# Fitting a minibinder to a leucine- and arginine-rich site on a polyketide cyclase

This site on an actinomycete polyketide cyclase sets exposed leucines among arginines along a helical surface. A binder has to cover the greasy side chains while accommodating the positive charge around them. Every structure and binding verdict here comes from computation, with no experiment behind it.

Target sequence: MSMTVESITVERRVQSDRGTVWRTMSDLDRWAELVPTVTEISRIDGTGPITVGSRFRVRQPGLMAATYEITDWRPEEGFTWVARSAGVRTRADHWLRSDGAAVRLRLGIEWTGAGSRLVRLLYGRRTRRYLEQEAAAFARLAERPDGER

Starting minibinder: GFFAKLAKEIPVLFEILEFLFNLAISLIKSGKGSPKTILSILEFMIFIVKQFKIYVLDDLEYRLANGIDGDDDDDYVYTDDDDDEEERRRRRRQ

Backbone model:
Amino acid sequence: MSMTVESITVERRVQSDRGTVWRTMSDLDRWAELVPTVTEISRIDGTGPITVGSRFRVRQPGLMAATYEITDWRPEEGFTWVARSAGVRTRADHWLRSDGAAVRLRLGIEWTGAGSRLVRLLYGRRTRRYLEQEAAAFARLAERPDGER
Amino acid sequence: GFFAKLAKEIPVLFEILEFLFNLAISLIKSGKGSPKTILSILEFMIFIVKQFKIYVLDDLEYRLANGIDGDDDDDYVYTDDDDDEEERRRRRRQ
């Protein structure tokens, strides 16, 4: 098989500011509470502020557990992390852009490698569903008043 | 919708299976493959077909449970352009 690239992207307009969306989304240690598609997440490289090189073990229903490493971390703008398995590199994108008084949240998955078409075939429908559910979860949390509204 | 996606996916499944089958045949003809390696390729092909069946049935069951019919697109970008309408509805509830 030749090296190929497969990707899925979802985008959602969130009625909140970038700071609020970022604080919700970047709270990675709590994703098992915040994100319905994540059953477990734990940091495995140590403690301290999250930065490039921080590593997390993530479990999701119907997917194999993966270790993701932060490759880009930009407060209030977004982050990426990467997992590797035999023949496939998985990059997950989490980006924010201002859109007037709202924010556009962009979530993406990119598979690269000889196995990327197979992974897209076997997991693509579930992955799209999970990205939609993640975006909806972050939107709901960021759109809630802080108890005083 | 469901059938349109399936119609796009089945050719990809066959392309992958054909590649693996031709690999196994090439190894037999060249004499470079062990019987264990060739059997592993065939077993992997069976695994792929079984997993594809599970994947499709899971999606069908999800769609039936949630009343989804025909709005599903592979290139879908989820955008909520109804934010202003939601805000107007909130005013009525005060």

The binder has 94 residues, so all higher residue numbers belong to the target. Its first helix (Val12, Leu13, Ile16) and second helix (Phe44, Ile48, Phe52) cover target Leu118 and Leu121. Binder Glu9, Glu15, Asp58 and Asp59 form salt bridges with the surrounding arginines, and a highly charged tail follows the helices. Each mutant is compared with the parent sequence, meaning the best design up to that point.

## Val77Thr

Val77Thr ranks level with the parent sequence and is not kept. Neither side chain has a lasting target contact from this position in the binder's tail. The pose shifts and binder Tyr55 reaches target Gly124, with no net benefit.

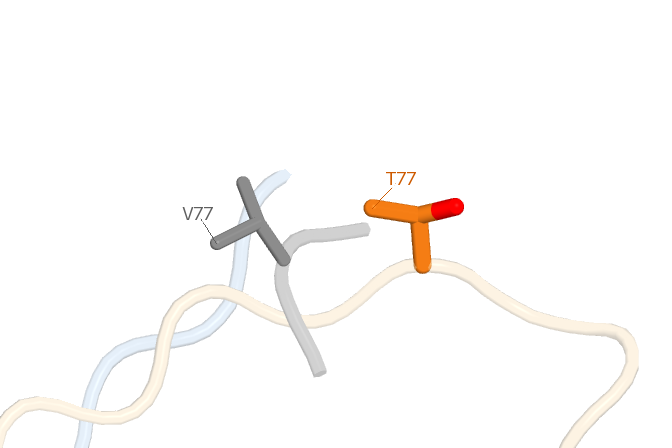
Val77Thr, with the old binder laid onto the new pose, the old side chain gray and the new one orange; target residues, blue in close-ups, are too distant to appear here. Here and below, any dashes link polar atoms that lie close in one sampled model; some don't hold up in repeat predictions, and the text doesn't count them.

## Phe19Gln/Phe44Trp

Phe19Gln/Phe44Trp is predicted to be very harmful and is dropped. In the parent sequence, Phe19 rests on target Met1 and Phe44 on target Leu118, but the mutant cannot be placed reliably. Lost hydrophobic contact at 19 or crowding by the larger ring at 44 could be responsible.

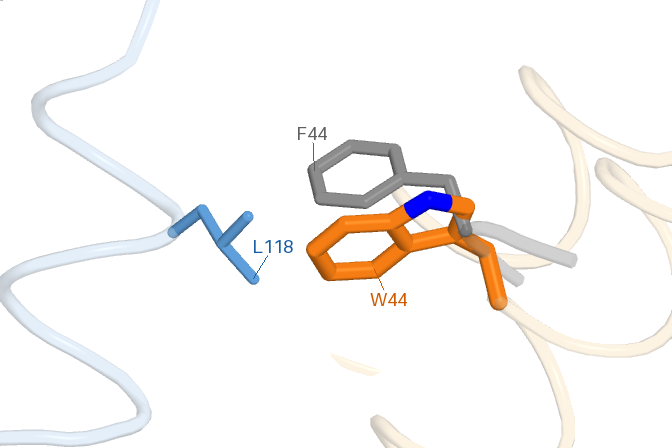
Phe44Trp beside target Leu118.

## Glu9Arg/Tyr62Leu

Glu9Arg/Tyr62Leu ranks far lower and is discarded. Binder Glu9 lies against target Leu121 and forms a salt bridge with Arg125, while binder Tyr62 lies against Arg129. No dependable complex emerges for the mutant. Charge reversal beside Arg125 is a plausible cause, although losing the tyrosine may also matter.

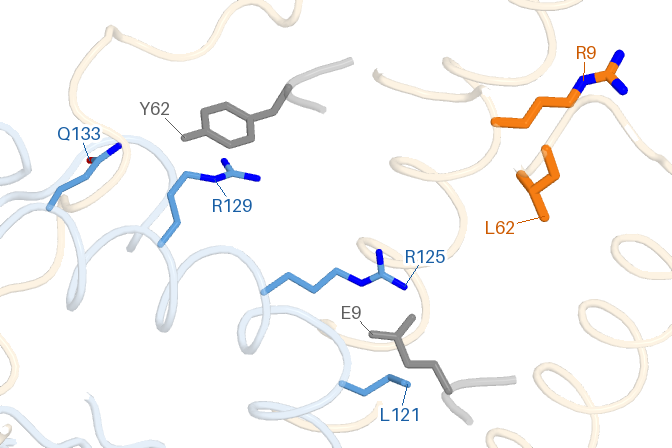
Glu9Arg/Tyr62Leu laid onto the earlier pose, with target Leu121, Arg125, Arg129 and Gln133.

## Tyr76Leu

With Tyr76Leu the design ranks lower, so tyrosine stays. This binder tail residue grazes target Arg128, and leucine grazes both Arg128 and Glu132 in a shifted pose. Such faint contacts do not explain the loss.

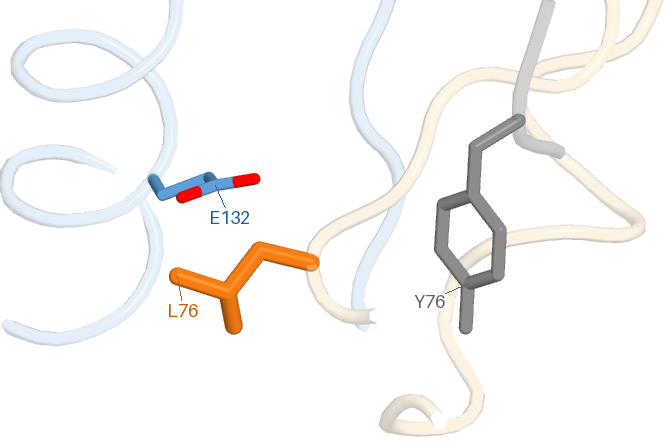
Tyr76Leu near target Glu132, with the old binder laid onto the new pose.

## Lys5Gln/Asp80Thr

Lys5Gln/Asp80Thr ranks higher and becomes the parent sequence. On the binder's first helix, Lys5 only brushes target Arg125, whereas glutamine settles against it as the pose adjusts. In the tail, Asp80 has no stable partner and threonine just reaches target Ser7. Removing a positive charge beside Arg125 may ease repulsion, but this mutant does not separate the two replacements.

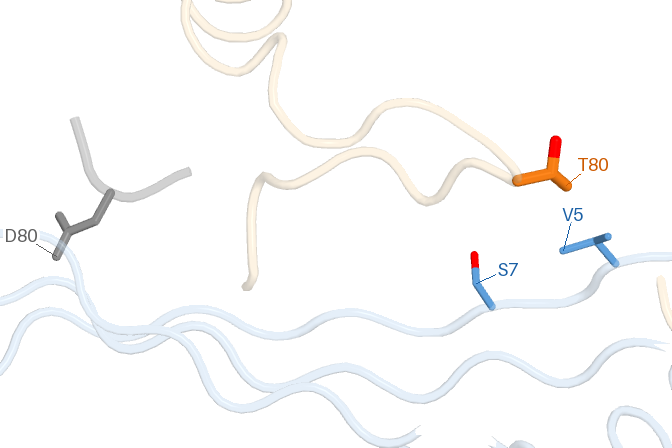
Asp80Thr near target Val5 and Ser7, with the old binder laid onto the new pose.

## Phe2Trp

Phe2Trp is predicted to be helpful and is carried forward. Near the binder's amino terminus, phenylalanine's packing against target Arg125 gives way to a hydrogen bond from the Trp2 backbone to that arginine. Because the bond uses the main chain, the larger ring probably acts indirectly, through the accompanying change in pose.

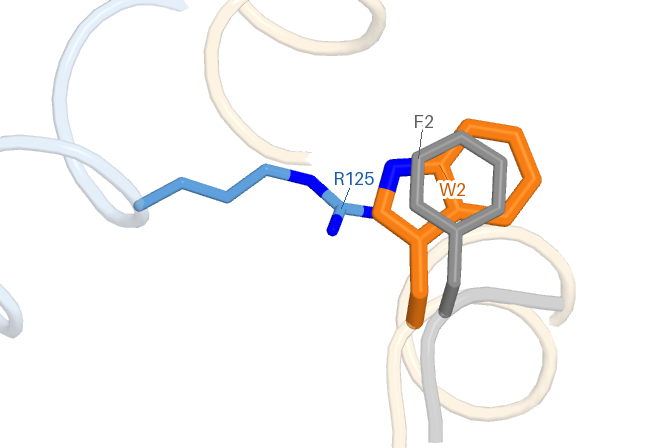
Phe2Trp beside target Arg125.

## Tyr62Asp

Tyr62Asp ranks far lower and is rejected. From the binder's second helix, Tyr62 lies along target Arg129 and hydrogen-bonds to Gln133. Aspartate still touches Arg129 and adds a salt bridge to it, but the Gln133 bond disappears, the pose moves, and binder Gln5 loses its hydrogen bond to Arg125. A new charge pair apparently cannot make up for the tyrosine's reach and broad surface.

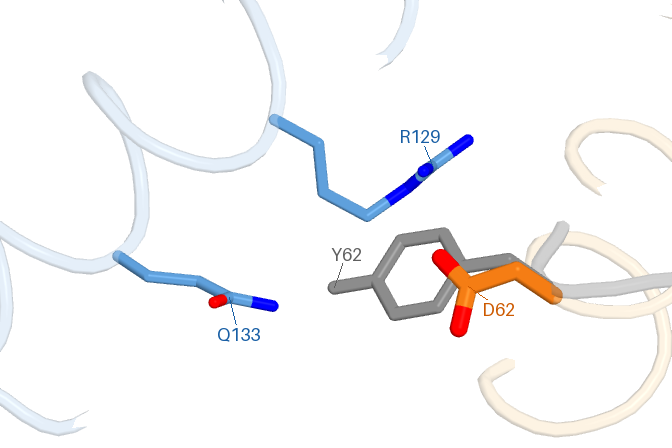
Tyr62Asp with target Arg129 and Gln133.

## Tyr55Val/Gln94Asn

Tyr55Val/Gln94Asn ranks higher, and both replacements are kept. Tyr55, on the binder's second helix, contacts target Leu122, Tyr123 and Arg126; valine retains only Leu122. The binder repositions, bringing its Phe19 onto target Met1. Neither residue at binder position 94 holds a target contact, so relief of crowding at 55 is the likelier explanation, though it is not tested alone.

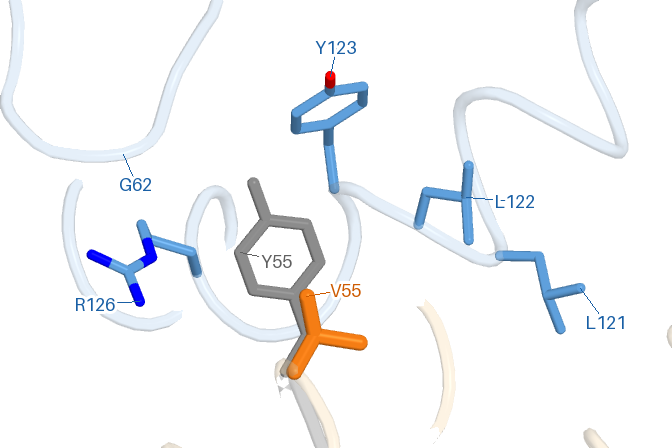
Tyr55Val with target Gly62, Leu121, Leu122, Tyr123 and Arg126.

## Ile48Val

Ile48Val is predicted to be harmless but brings no gain, and the parent sequence stands. Both side chains reach from the binder's second helix to target Leu118, despite a shift in pose. The contact seems to tolerate the loss of one carbon.

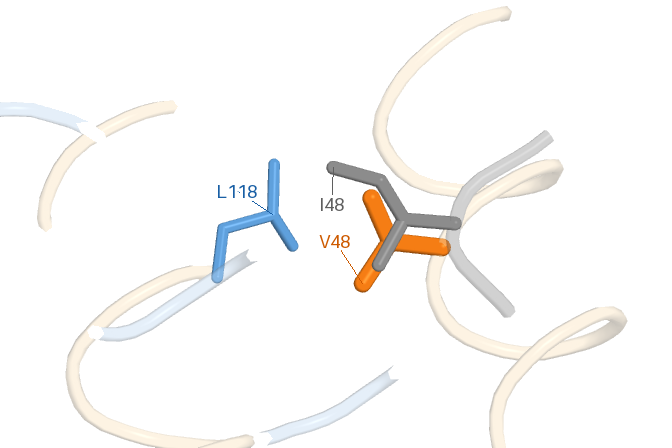
Ile48Val against target Leu118.

## Phe47Asn/Val55Ile

The Phe47Asn/Val55Ile mutant ranks lower and is set aside. Binder Ile55 keeps valine's contact with target Leu122 and adds Arg125, but binder Trp2 loses its backbone bond to Arg125 and Phe19 leaves target Met1. Binder position 47 has no persistent target contact before or after. Extra bulk at 55 may disturb the fit, or asparagine at 47 may destabilize the binder's helix.

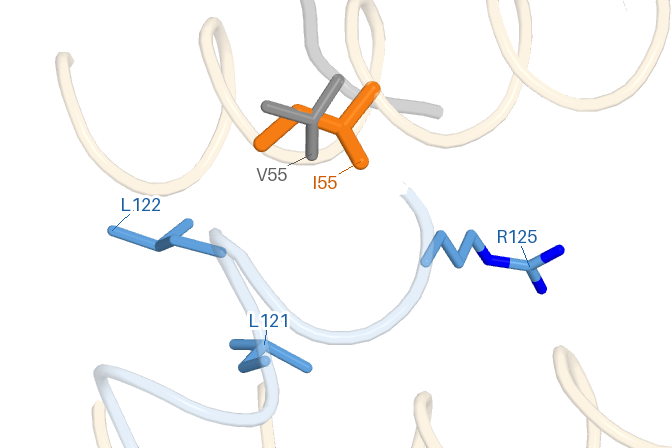
Val55Ile with target Leu121, Leu122 and Arg125.

## Ile48Gly

Ile48Gly is predicted to be harmful, so isoleucine remains. This binder position loses its packing against target Leu118, and glycine merely skims Leu122 in an altered pose. Given that valine is tolerated, the position appears to need some hydrophobic bulk. Glycine may also loosen the helix.

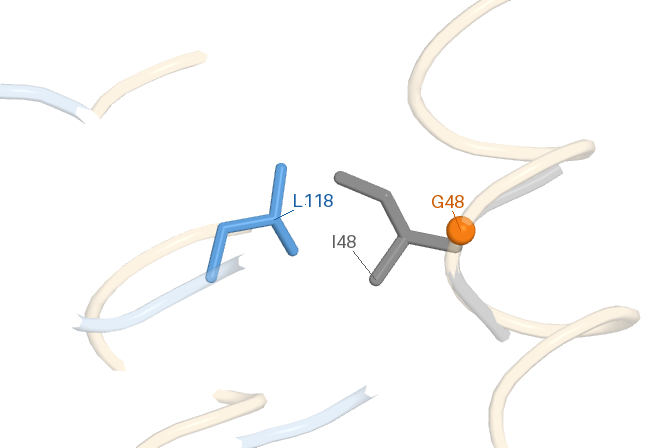
Ile48Gly beside target Leu118.

## Leu6Arg/Phe19Leu

Leu6Arg/Phe19Leu ranks far lower and is not retained. On the binder's first helix, Leu6 lightly touches target Arg125 and Phe19 covers target Met1. The mutant has no trustworthy placement from which to read new contacts. Arginine at 6 could repel Arg125, but an effect of losing the ring at 19 cannot be excluded.

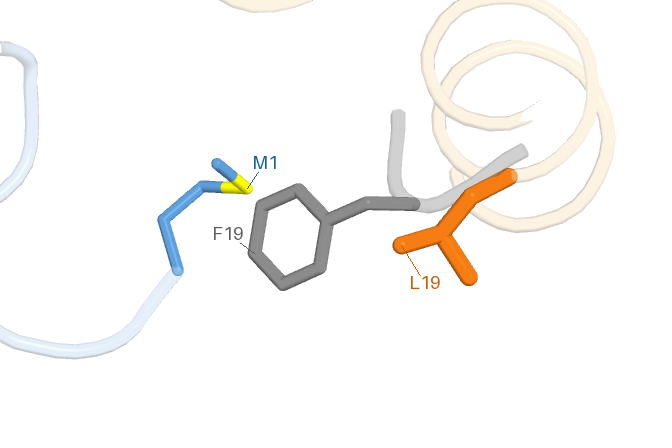
Phe19Leu laid onto the earlier pose, with target Met1.

## Val55Asn

Val55Asn ranks higher and enters the parent sequence. Where valine simply touches target Leu122, asparagine hydrogen-bonds to the target backbone at Leu121, Arg125 and Arg126 and nestles against Leu122, Tyr123 and Arg125. Its compact amide can both donate and accept hydrogen bonds, which probably suits this accessible main chain better than tyrosine or a branched hydrocarbon does.

Nearby, binder Ile48 gains contact with Leu122, while binder Gln51 bonds to the Leu122 backbone and meets Tyr123. These gains seem to outweigh the loss of binder Phe19's contact with target Met1, Asp58's salt bridge to Arg129 and Tyr62's hydrogen bond to Gln133.

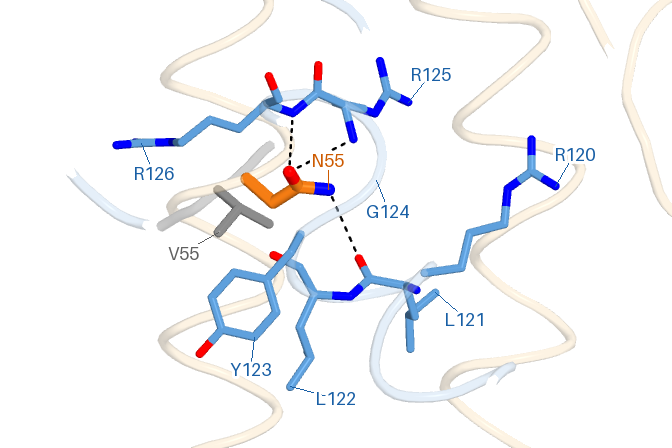
Val55Asn with target Arg120, Leu121, Leu122, Tyr123, Gly124, Arg125 and Arg126.

## Thr80Asp/Arg88Asp

Thr80Asp/Arg88Asp leaves the ranking essentially unchanged and is not adopted. Binder position 80 gives up a glancing contact with target Arg120, and position 88 has no regular target partner in either form. Restoring Asp80 at no evident cost suggests that Lys5Gln supplies the earlier gain, although the change at 88 clouds the comparison.

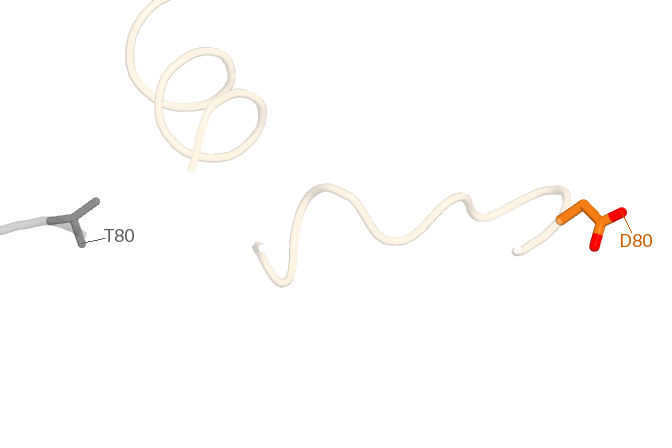
Thr80Asp, with the old binder laid onto the new pose and no target residue near enough to draw.

## Leu6Gln

Leu6Gln ranks lower, and leucine is retained. Either binder side chain only brushes target Arg125, but with glutamine the pose moves and binder Trp2 loses its backbone bond to that arginine. Leucine may help position the start of the first helix, which would also fit the loss seen with Leu6Arg/Phe19Leu.

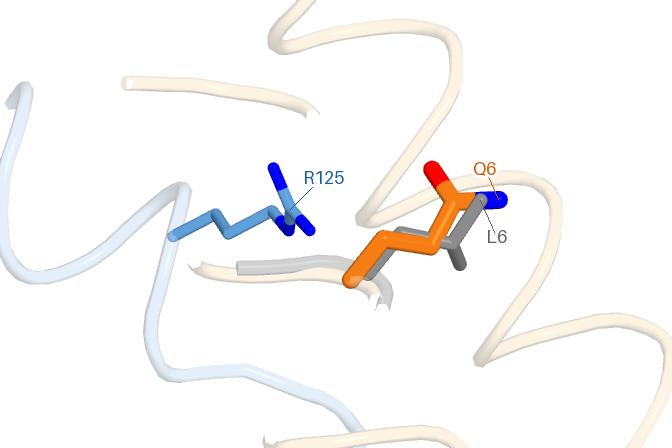
Leu6Gln near target Arg125.

## Ile48Leu/Tyr78Lys

Ile48Leu/Tyr78Lys is predicted to be very harmful and is dropped. Binder Leu48 touches target Leu118 and Leu122 as isoleucine does, while lysine in the tail loses Tyr78's faint contact with Arg128. In the shifted pose, binder Asn55 gains a bond to the Leu122 backbone, but binder Gln51 loses its own bond there and its contact with Tyr123, and binder Val12 leaves Leu121. Altered branching at 48 or positive charge near the target's arginines could each contribute.

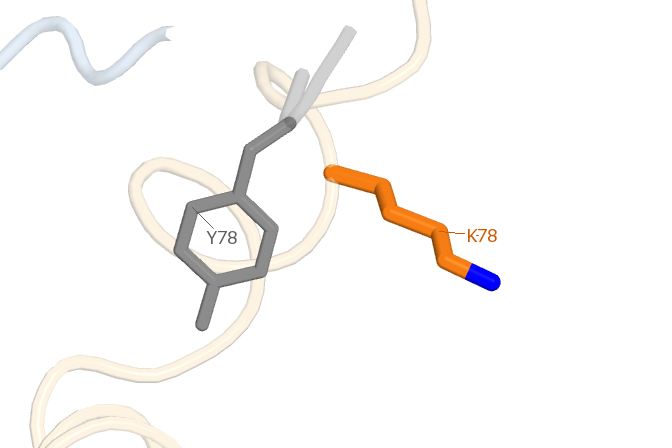
Tyr78Lys, with the old binder laid onto the new pose and no target residue within drawing range.

## The design with Phe2Trp/Lys5Gln/Tyr55Asn/Asp80Thr/Gln94Asn

The best design overall is the Val55Asn mutant, which carries these five replacements relative to the start. It ranks far higher than the starting minibinder, and its interface is predicted with confidence.

Final sequence: GWFAQLAKEIPVLFEILEFLFNLAISLIKSGKGSPKTILSILEFMIFIVKQFKINVLDDLEYRLANGIDGDDDDDYVYTTDDDDEEERRRRRRN

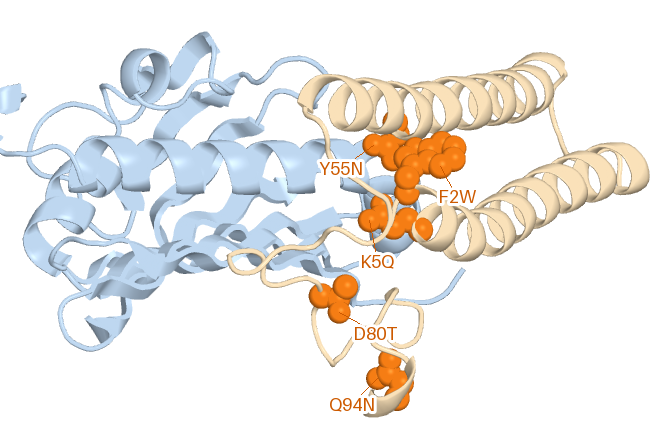
The whole final complex, with the target pale blue, the binder pale orange and the side chains that differ from the start as orange spheres.

## What this target wants from a binder

The predictions favor a hydrophobic center over target Leu118, Leu121 and Leu122, supplied by binder Val12, Leu13, Ile16, Phe44, Ile48 and Phe52. Of these, only position 48 is varied alone, and it accepts isoleucine or valine but suffers with glycine. Beside this center, asparagine is the preferred residue among those tried at 55, joining Gln51 in bonding to the target backbone.

Target Arg125 is the polar hub, met by the binder's Trp2 backbone, Gln5, Glu9 and Asp59, with leucine favored nearby at 6. Binder Glu15 and Asp58 pair with target Arg117 and Arg126. At binder position 62, tyrosine is strongly preferred to aspartate despite the neighboring Arg129.

The predictions argue against adding positive charge near Arg125, though that evidence comes from paired replacements. The same caveat applies to the losses seen on replacing binder Phe19, Phe44, Phe47 or Tyr78. The tail tolerates the changes tried at 77, 80, 88 and 94, but its Tyr76 is best kept even though it makes little contact with the target.